Design review of a nanobody against MazF

The target was the transcriptional modulator of MazE/toxin, MazF, from Euryarchaeota.

Target sequence: MIIEQRDIVLIHFPFTDLSRTKKRPVLVVSSDEFNRLSEDVIVVQITSNLRSGFEEYNVRISNDDLEICYGKPIIPSIVKPYIIFSLDKGLIIKKIGKLNEDKFREVLEKLKEVIFPQ

Starting nanobody, numbered sequentially rather than by an antibody scheme: QVQLVESVGGLVQPGDSLRLSCAASGPTFGIYATAWFRQVPGKEREFVSHIDRDGSTYYADSVEGRFTISRDSAKRTVYLQMNTLAPEDTAAYYCAASLDDVIDTWDQEYWDSWGQGTLVTVSS

Co-folded model of the target and the binder:
Amino acid sequence: MIIEQRDIVLIHFPFTDLSRTKKRPVLVVSSDEFNRLSEDVIVVQITSNLRSGFEEYNVRISNDDLEICYGKPIIPSIVKPYIIFSLDKGLIIKKIGKLNEDKFREVLEKLKEVIFPQ
Amino acid sequence: QVQLVESVGGLVQPGDSLRLSCAASGPTFGIYATAWFRQVPGKEREFVSHIDRDGSTYYADSVEGRFTISRDSAKRTVYLQMNTLAPEDTAAYYCAASLDDVIDTWDQEYWDSWGQGTLVTVSS
């Protein structure tokens, strides 16, 4: 399975609790160059809980924001650019879709706002 | 393990209303979302409606405006109010619960617990 920047994927969430695994949607933010060279990808969290976290930094997404949909529509959700982690590609279960370039740019701008002093 | 029990469905006339309930028992505190699916014999099970932990709702296009999902947390029960029923709404209705965040709600693989199903028939 080839994983590209802007892919929305379902993952086995990396737990410290060995009693169970959870499945979570995430957005791949790492570049295609990085993804080719690494066993990992860099991702940010997605949730359908629209009021989760820090509303000012959340990015709202819906099925209209998908350039590609690998199935039926997704529900309105948020991307949380401030929840960022490295993920082993082997934990990826399936591709859900690919976020369009305009919405992805919005995610990157919010990520920049989180990281860089204003 | 979460257990889900749907109310008895029924036989109704076109234009009628019917309310289904889905009662949950067991470790229900861990439920992130509850959904309704339906299945016409010989077809795939299809998504109908979803309510998440914060009360946000989502509907399939075919039922939006006619169906309403709601929750009574004190009774651990989720309801599906079905108005303006038509013969194409005839199906077995299932409730489902997820302990995980689900954004592609149409995919039944990602729902952890399922009820037994209840038949709703809308006659001509």

Every structure and every effect on binding described here was predicted by computation, and none was measured.

Round 1 applied H50N+D100N+D107V, replacing a histidine in the binder's CDR2 and removing two negative charges from CDR3. The starting design had no reliable placement on the target, so the old residues had no contacts to assign. Modeling suggested that the binder lost affinity upon these substitutions. The variant could not be placed reliably either, which left the loss without a structural explanation. The starting design remained the incumbent.

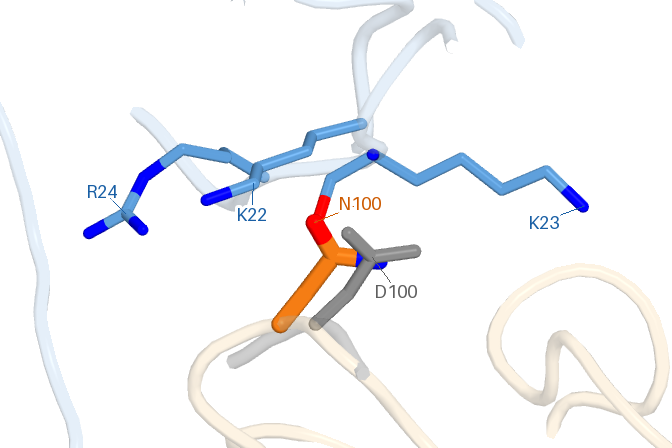
D100N is shown with target Lys22, Lys23 and Arg24, with the old side chain in gray, the new one in orange and the target's residues in blue. These views use one predicted model apiece and draw its polar contacts as dashes; the discussion ignores those that don't recur across predictions.

Round 2 applied G30S+D52N+D104Q, one substitution in each CDR, again with no defined contacts beforehand. The predicted verdict was strongly beneficial, and the variant became the incumbent. The binder now settled into a defined position. Its Asn52 hydrogen-bonded to the side chain and backbone of target Ser48 and lay against target Asn49. Its Gln104 hydrogen-bonded to the backbone of target Lys72 and rested on target Ile96, while Ser30 made no lasting contact with the target. Unlike a carboxylate, an amide can donate hydrogen bonds, which may explain the fit, although no single substitution could be credited.

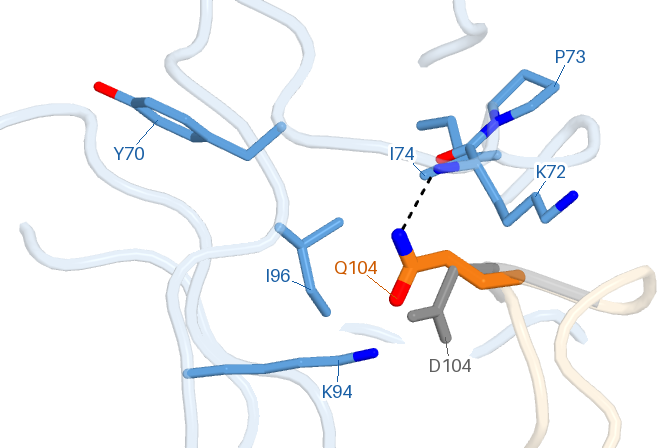
D104Q is shown with target Tyr70, Lys72, Lys94 and Ile96.

Round 3 applied T105V to a CDR3 threonine that lay against target Ile75. The substitution produced much tighter predicted binding and was carried forward. Val105 touched the same isoleucine, and exchanging a hydroxyl for a methyl probably suited that nonpolar neighbor. Elsewhere, binder Asn52 gained a hydrogen bond to target Asn49, and binder Ser56 gained one to the backbone of target Leu50. Binder Val102 and Ile103 lost contacts with target Ser48 and Ile96, respectively, so the benefit may also have involved a shift in seating.

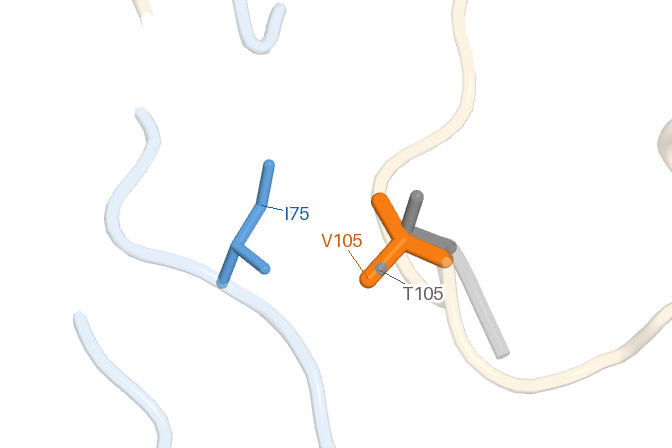
T105V is shown beside target Ile75.

Round 4 applied N52M+Q104R+D107M. Binder Asn52 had hydrogen-bonded to target Ser48 and Asn49, Gln104 had held the backbone of target Lys72, and Asp107 had formed a salt bridge with target Lys94. The model indicated severely impaired binding, and the incumbent stayed. The variant had no dependable position on the target. The methionines presumably could not replace the polar contacts, and arginine would bring positive charge near target lysines, but these effects could not be separated.

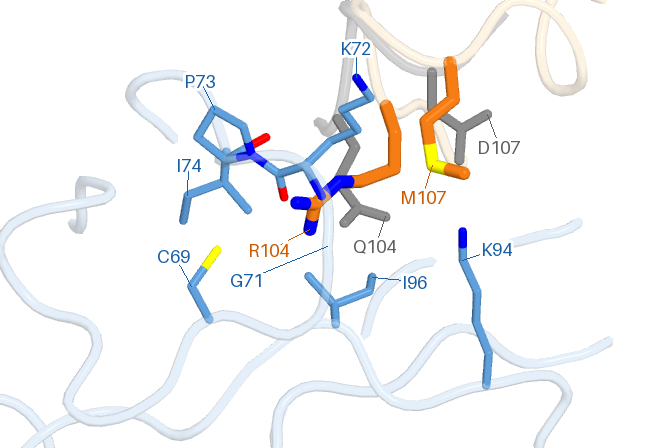
Q104R+D107M is shown with target Lys72, Lys94 and Ile96, with the variant laid onto the earlier design's pose.

Round 5 applied Y32F in CDR1, where the tyrosine had touched target Asn49 and hydrogen-bonded to it. The variant's computed binding was on par with that of the incumbent, and it was not adopted. Phe32 lost the hydrogen bond but lay against target Asn49 and Arg24, while binder Ile103 regained contact with target Ile96. The hydroxyl therefore seemed dispensable, or the added packing offset its loss.

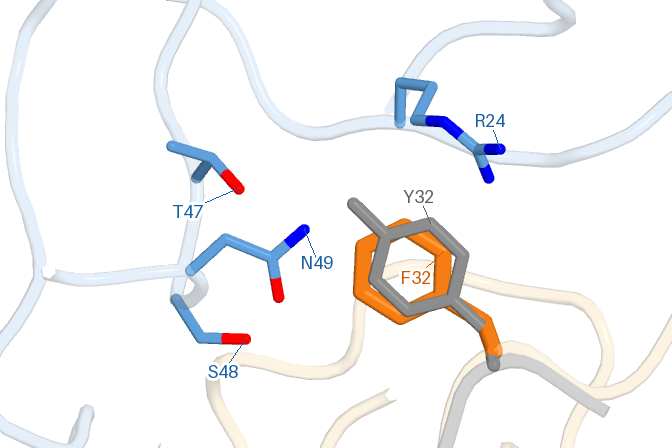
Y32F is shown with target Arg24, Thr47, Ser48 and Asn49.

Round 6 applied I103L in CDR3. The isoleucine had sat among target Pro25, Ile46, Ser48 and Ile74, with its backbone hydrogen-bonded to that of target Ile75. Modeling suggested that the binder gained affinity, and this variant became the incumbent. Leu103 kept the same partners, and binder Tyr110 gained a hydrogen bond to target Lys94. Leucine branches farther from the backbone and may have fitted this largely hydrophobic patch more comfortably, though its unchanged contacts did not establish that.

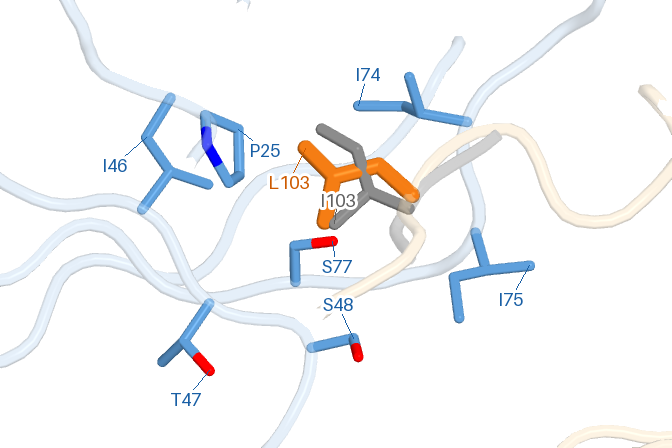
I103L is shown among target Pro25, Ile46, Ser48, Ile74 and Ile75.

Round 7 applied Q104A. This CDR3 glutamine had hydrogen-bonded to the backbone of target Tyr70 and Lys72 while resting against Lys72 and Ile96. The substitution was predicted to be strongly detrimental and was dropped. Ala104 retained only the packing against target Lys72. Binder Glu109 gained a salt bridge with target Lys94, but binder Asn52 and Asp54 lost hydrogen bonds to the target's Ser48 to Arg51 loop. The glutamine appeared to be an anchor, with the length and the amide needed to engage the target's backbone.

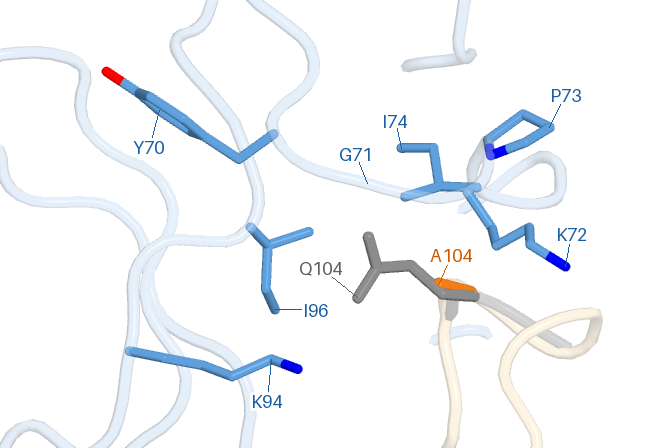
Q104A is shown with target Tyr70, Gly71, Lys72 and Ile96.

Round 8 applied W106G to a CDR3 tryptophan that had covered target Lys72, Pro73 and Ile75. The result was weaker predicted binding, so the tryptophan stayed. Gly106 only grazed target Lys72, and a new salt bridge between binder Asp100 and target Arg24 did not make up the difference. Losing the broad indole surface was the likely cause, perhaps compounded by a more flexible loop.

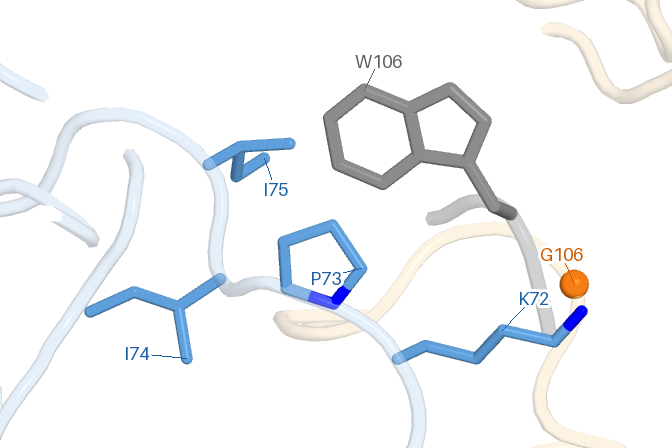
W106G is shown with target Lys72, Pro73, Ile74 and Ile75.

Round 9 applied Q104P+W106G+Y110W. Binder Gln104 and Trp106 had gripped the target around Lys72, while Tyr110 had touched target Leu10 and hydrogen-bonded to target Lys94. The model reported greatly impaired binding, and none of the three was kept. Pro104 touched target Lys72 without the glutamine's hydrogen bonds, Gly106 scarcely reached the target, and Trp110 lay against target Leu10, Lys94 and Ile96. The loss agreed with the single substitutions at positions 104 and 106, leaving the effect of Y110W itself unknown.

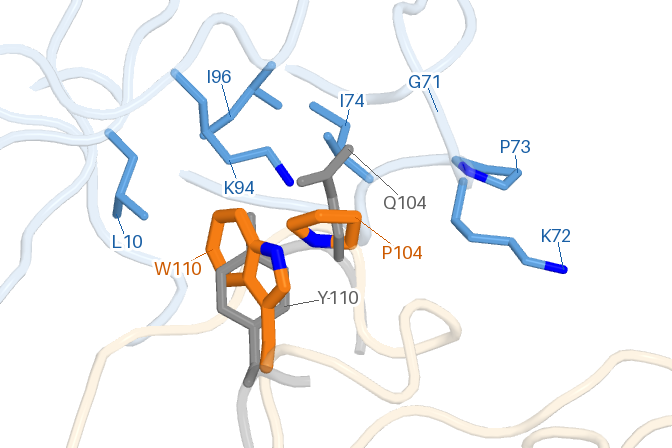
Q104P+Y110W is shown with target Leu10, Lys72, Lys94 and Ile96.

Round 10 applied R53H in CDR2, where the arginine had only brushed target Asn49. This variant's modeled binding was weaker than that of the incumbent, which was retained. His53 lay against target Asn49 and hydrogen-bonded to it, and binder Asp54, Asp101 and Val102 also gained hydrogen bonds to that loop. However, binder Tyr32 lost its hold on target Asn49, and binder Asn52 lost its hydrogen bond to the same residue. The new bonds may have displaced a better arrangement.

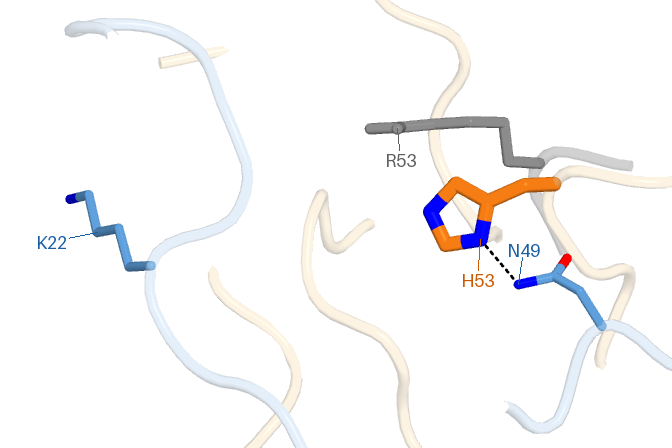
R53H is shown with target Lys22 and Asn49.

Round 11 applied D100S in CDR3. The aspartate had formed salt bridges with target Arg20 and Lys23, bonded to the backbone of that lysine and touched target Lys22. Modeling suggested that the binder roughly retained its affinity, and the incumbent stayed. Ser100 merely rested against target Lys23. Binder Tyr32 gained contact with target Arg24, while binder Leu99 stopped packing against target Arg20 and binder Tyr110 lost its bond to target Lys94. The contacts did not explain this tolerance, although salt bridges can contribute little when water competes for them.

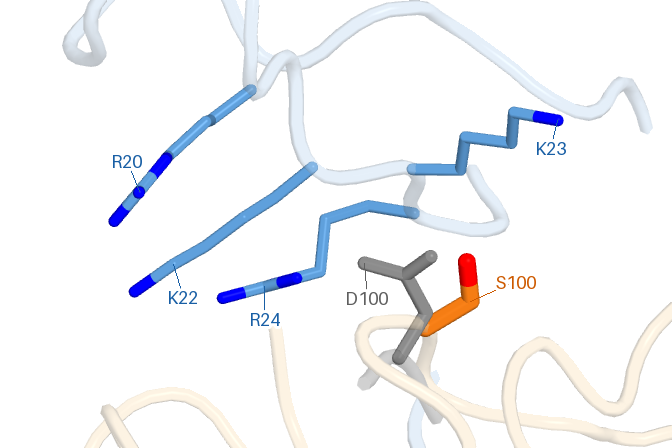
D100S is shown with target Arg20, Lys22, Lys23 and Arg24.

Round 12 applied Y58I+L103V+Y110M. Tyr58 in CDR2 had covered target Ile75 and Pro76, Leu103 had occupied the patch around target Ile46, and Tyr110 had engaged target Leu10 and Lys94. The computed verdict was heavily detrimental, and the set was discarded. Ile58 no longer reached target Pro76, Val103 lost target Ile46 and Ser48, and Met110 kept only target Leu10. Binder Tyr32 and Asn52 also lost contacts, although binder Gln104 and Asp112 gained polar ones with target lysines. Smaller side chains probably left the interface underfilled, but their individual shares were unresolved.

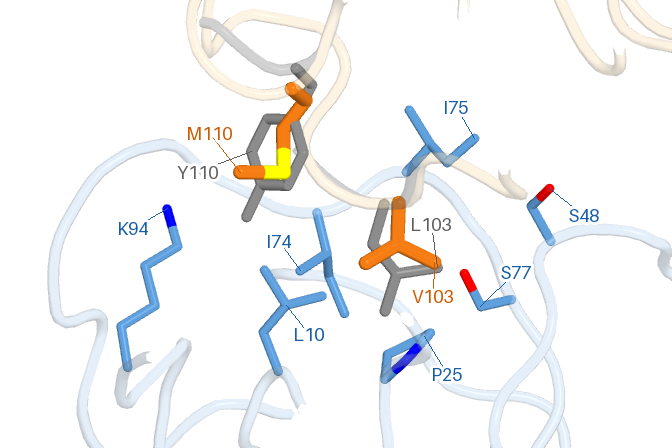
L103V+Y110M is shown with target Leu10, Pro25, Ser48, Ile74 and Lys94.

Round 13 applied D101Q to a CDR3 aspartate that had hydrogen-bonded to target Thr47 and to the side chain and backbone of target Ser48. The substitution produced much weaker predicted binding and was rejected. Gln101 bonded to target Thr47 and Asn49 and touched target Arg24 and Pro25, but no longer held Ser48. Binder Val102 gained a backbone bond to that serine, while binder Tyr32 lost target Asn49. A short carboxylate seemed to match this site in a way that the longer, neutral amide could not.

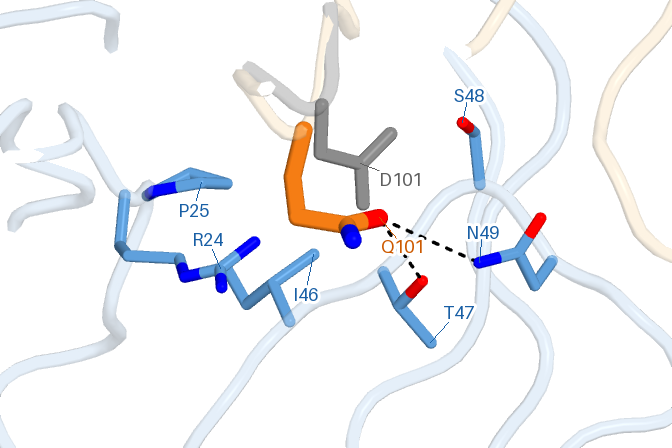
D101Q is shown with target Arg24, Pro25, Thr47, Ser48 and Asn49.

Round 14 applied D101L, replacing the same partner of target Thr47 and Ser48 with a nonpolar side chain. The model indicated impaired binding, and the aspartate stayed. Leu101 lay against target Pro25 and Thr47 without hydrogen bonds. Binder Tyr32 again lost target Asn49 and binder Asn52 lost the backbone of target Ser48, while binder Asp54, Asp100 and Tyr110 picked up contacts. Both replacements pointed to the value of the aspartate's bonds to target Ser48, but the contacts did not show why leucine cost less than glutamine.

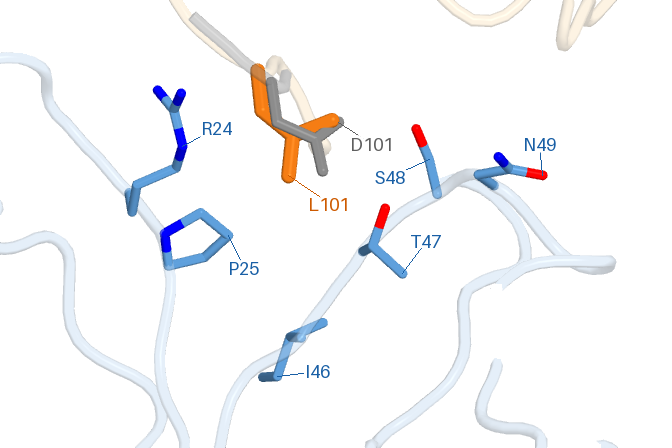
D101L is shown with target Pro25, Thr47, Ser48 and Asn49.

Round 15 applied G55A+S56Y+Y58D in CDR2. Gly55 had skimmed target Arg51, Ser56 had hydrogen-bonded to the backbone of target Leu50, and Tyr58 had rested on target Ile75 and Pro76. The variant's predicted binding was far weaker than that of the incumbent, which was kept. Ala55 made no persistent contact, Tyr56 touched target Leu50 without the hydrogen bond, and Asp58 hardly reached target Ile75. Binder Tyr32 and Asn52 lost contacts too. Putting a charge beside a nonpolar patch and bulk in place of a small hydroxyl could each have contributed.

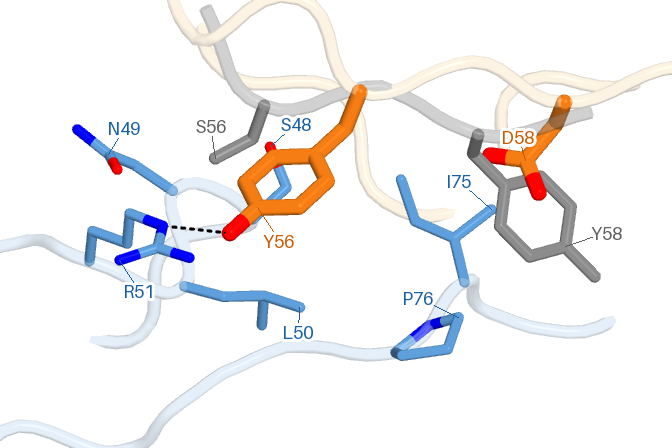
S56Y+Y58D is shown with target Leu50, Arg51, Ile75 and Pro76.

The best design was the incumbent from round 6, carrying G30S+D52N+I103L+D104Q+T105V. It was predicted to bind far better than the starting nanobody, with a confidently modeled interface.

Final sequence: QVQLVESVGGLVQPGDSLRLSCAASGPTFSIYATAWFRQVPGKEREFVSHINRDGSTYYADSVEGRFTISRDSAKRTVYLQMNTLAPEDTAAYYCAASLDDVLQVWDQEYWDSWGQGTLVTVSS

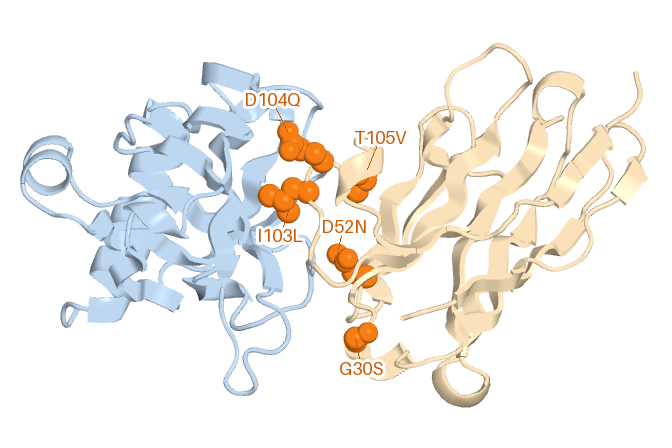
The whole final complex is shown with the target in pale blue, the binder in pale orange and the side chains that differ from the start as orange spheres.

The predictions favored a binder that concentrated its grip in CDR3. They preferred a short carboxylate at 101 for target Thr47 and Ser48, leucine at 103 for the patch of target Pro25, Ile46 and Ile74, and glutamine at 104 for the backbone of target Tyr70 and Lys72. Valine at 105 and tryptophan at 106 supplied nonpolar cover around target Ile75. Binder Asn52, Ser56, Tyr58, Asp107 and Tyr110 appeared to support this core, although they were only changed in combinations. Phenylalanine at 32 and serine at 100 were tolerated without benefit.

The predictions argued against stripping the side chain from binder position 104 or 106, making position 101 longer or nonpolar, and shrinking several packing residues together. They also advised caution around target Asn49, where histidine at binder position 53 brought new hydrogen bonds but disturbed existing ones and weakened the computed binding.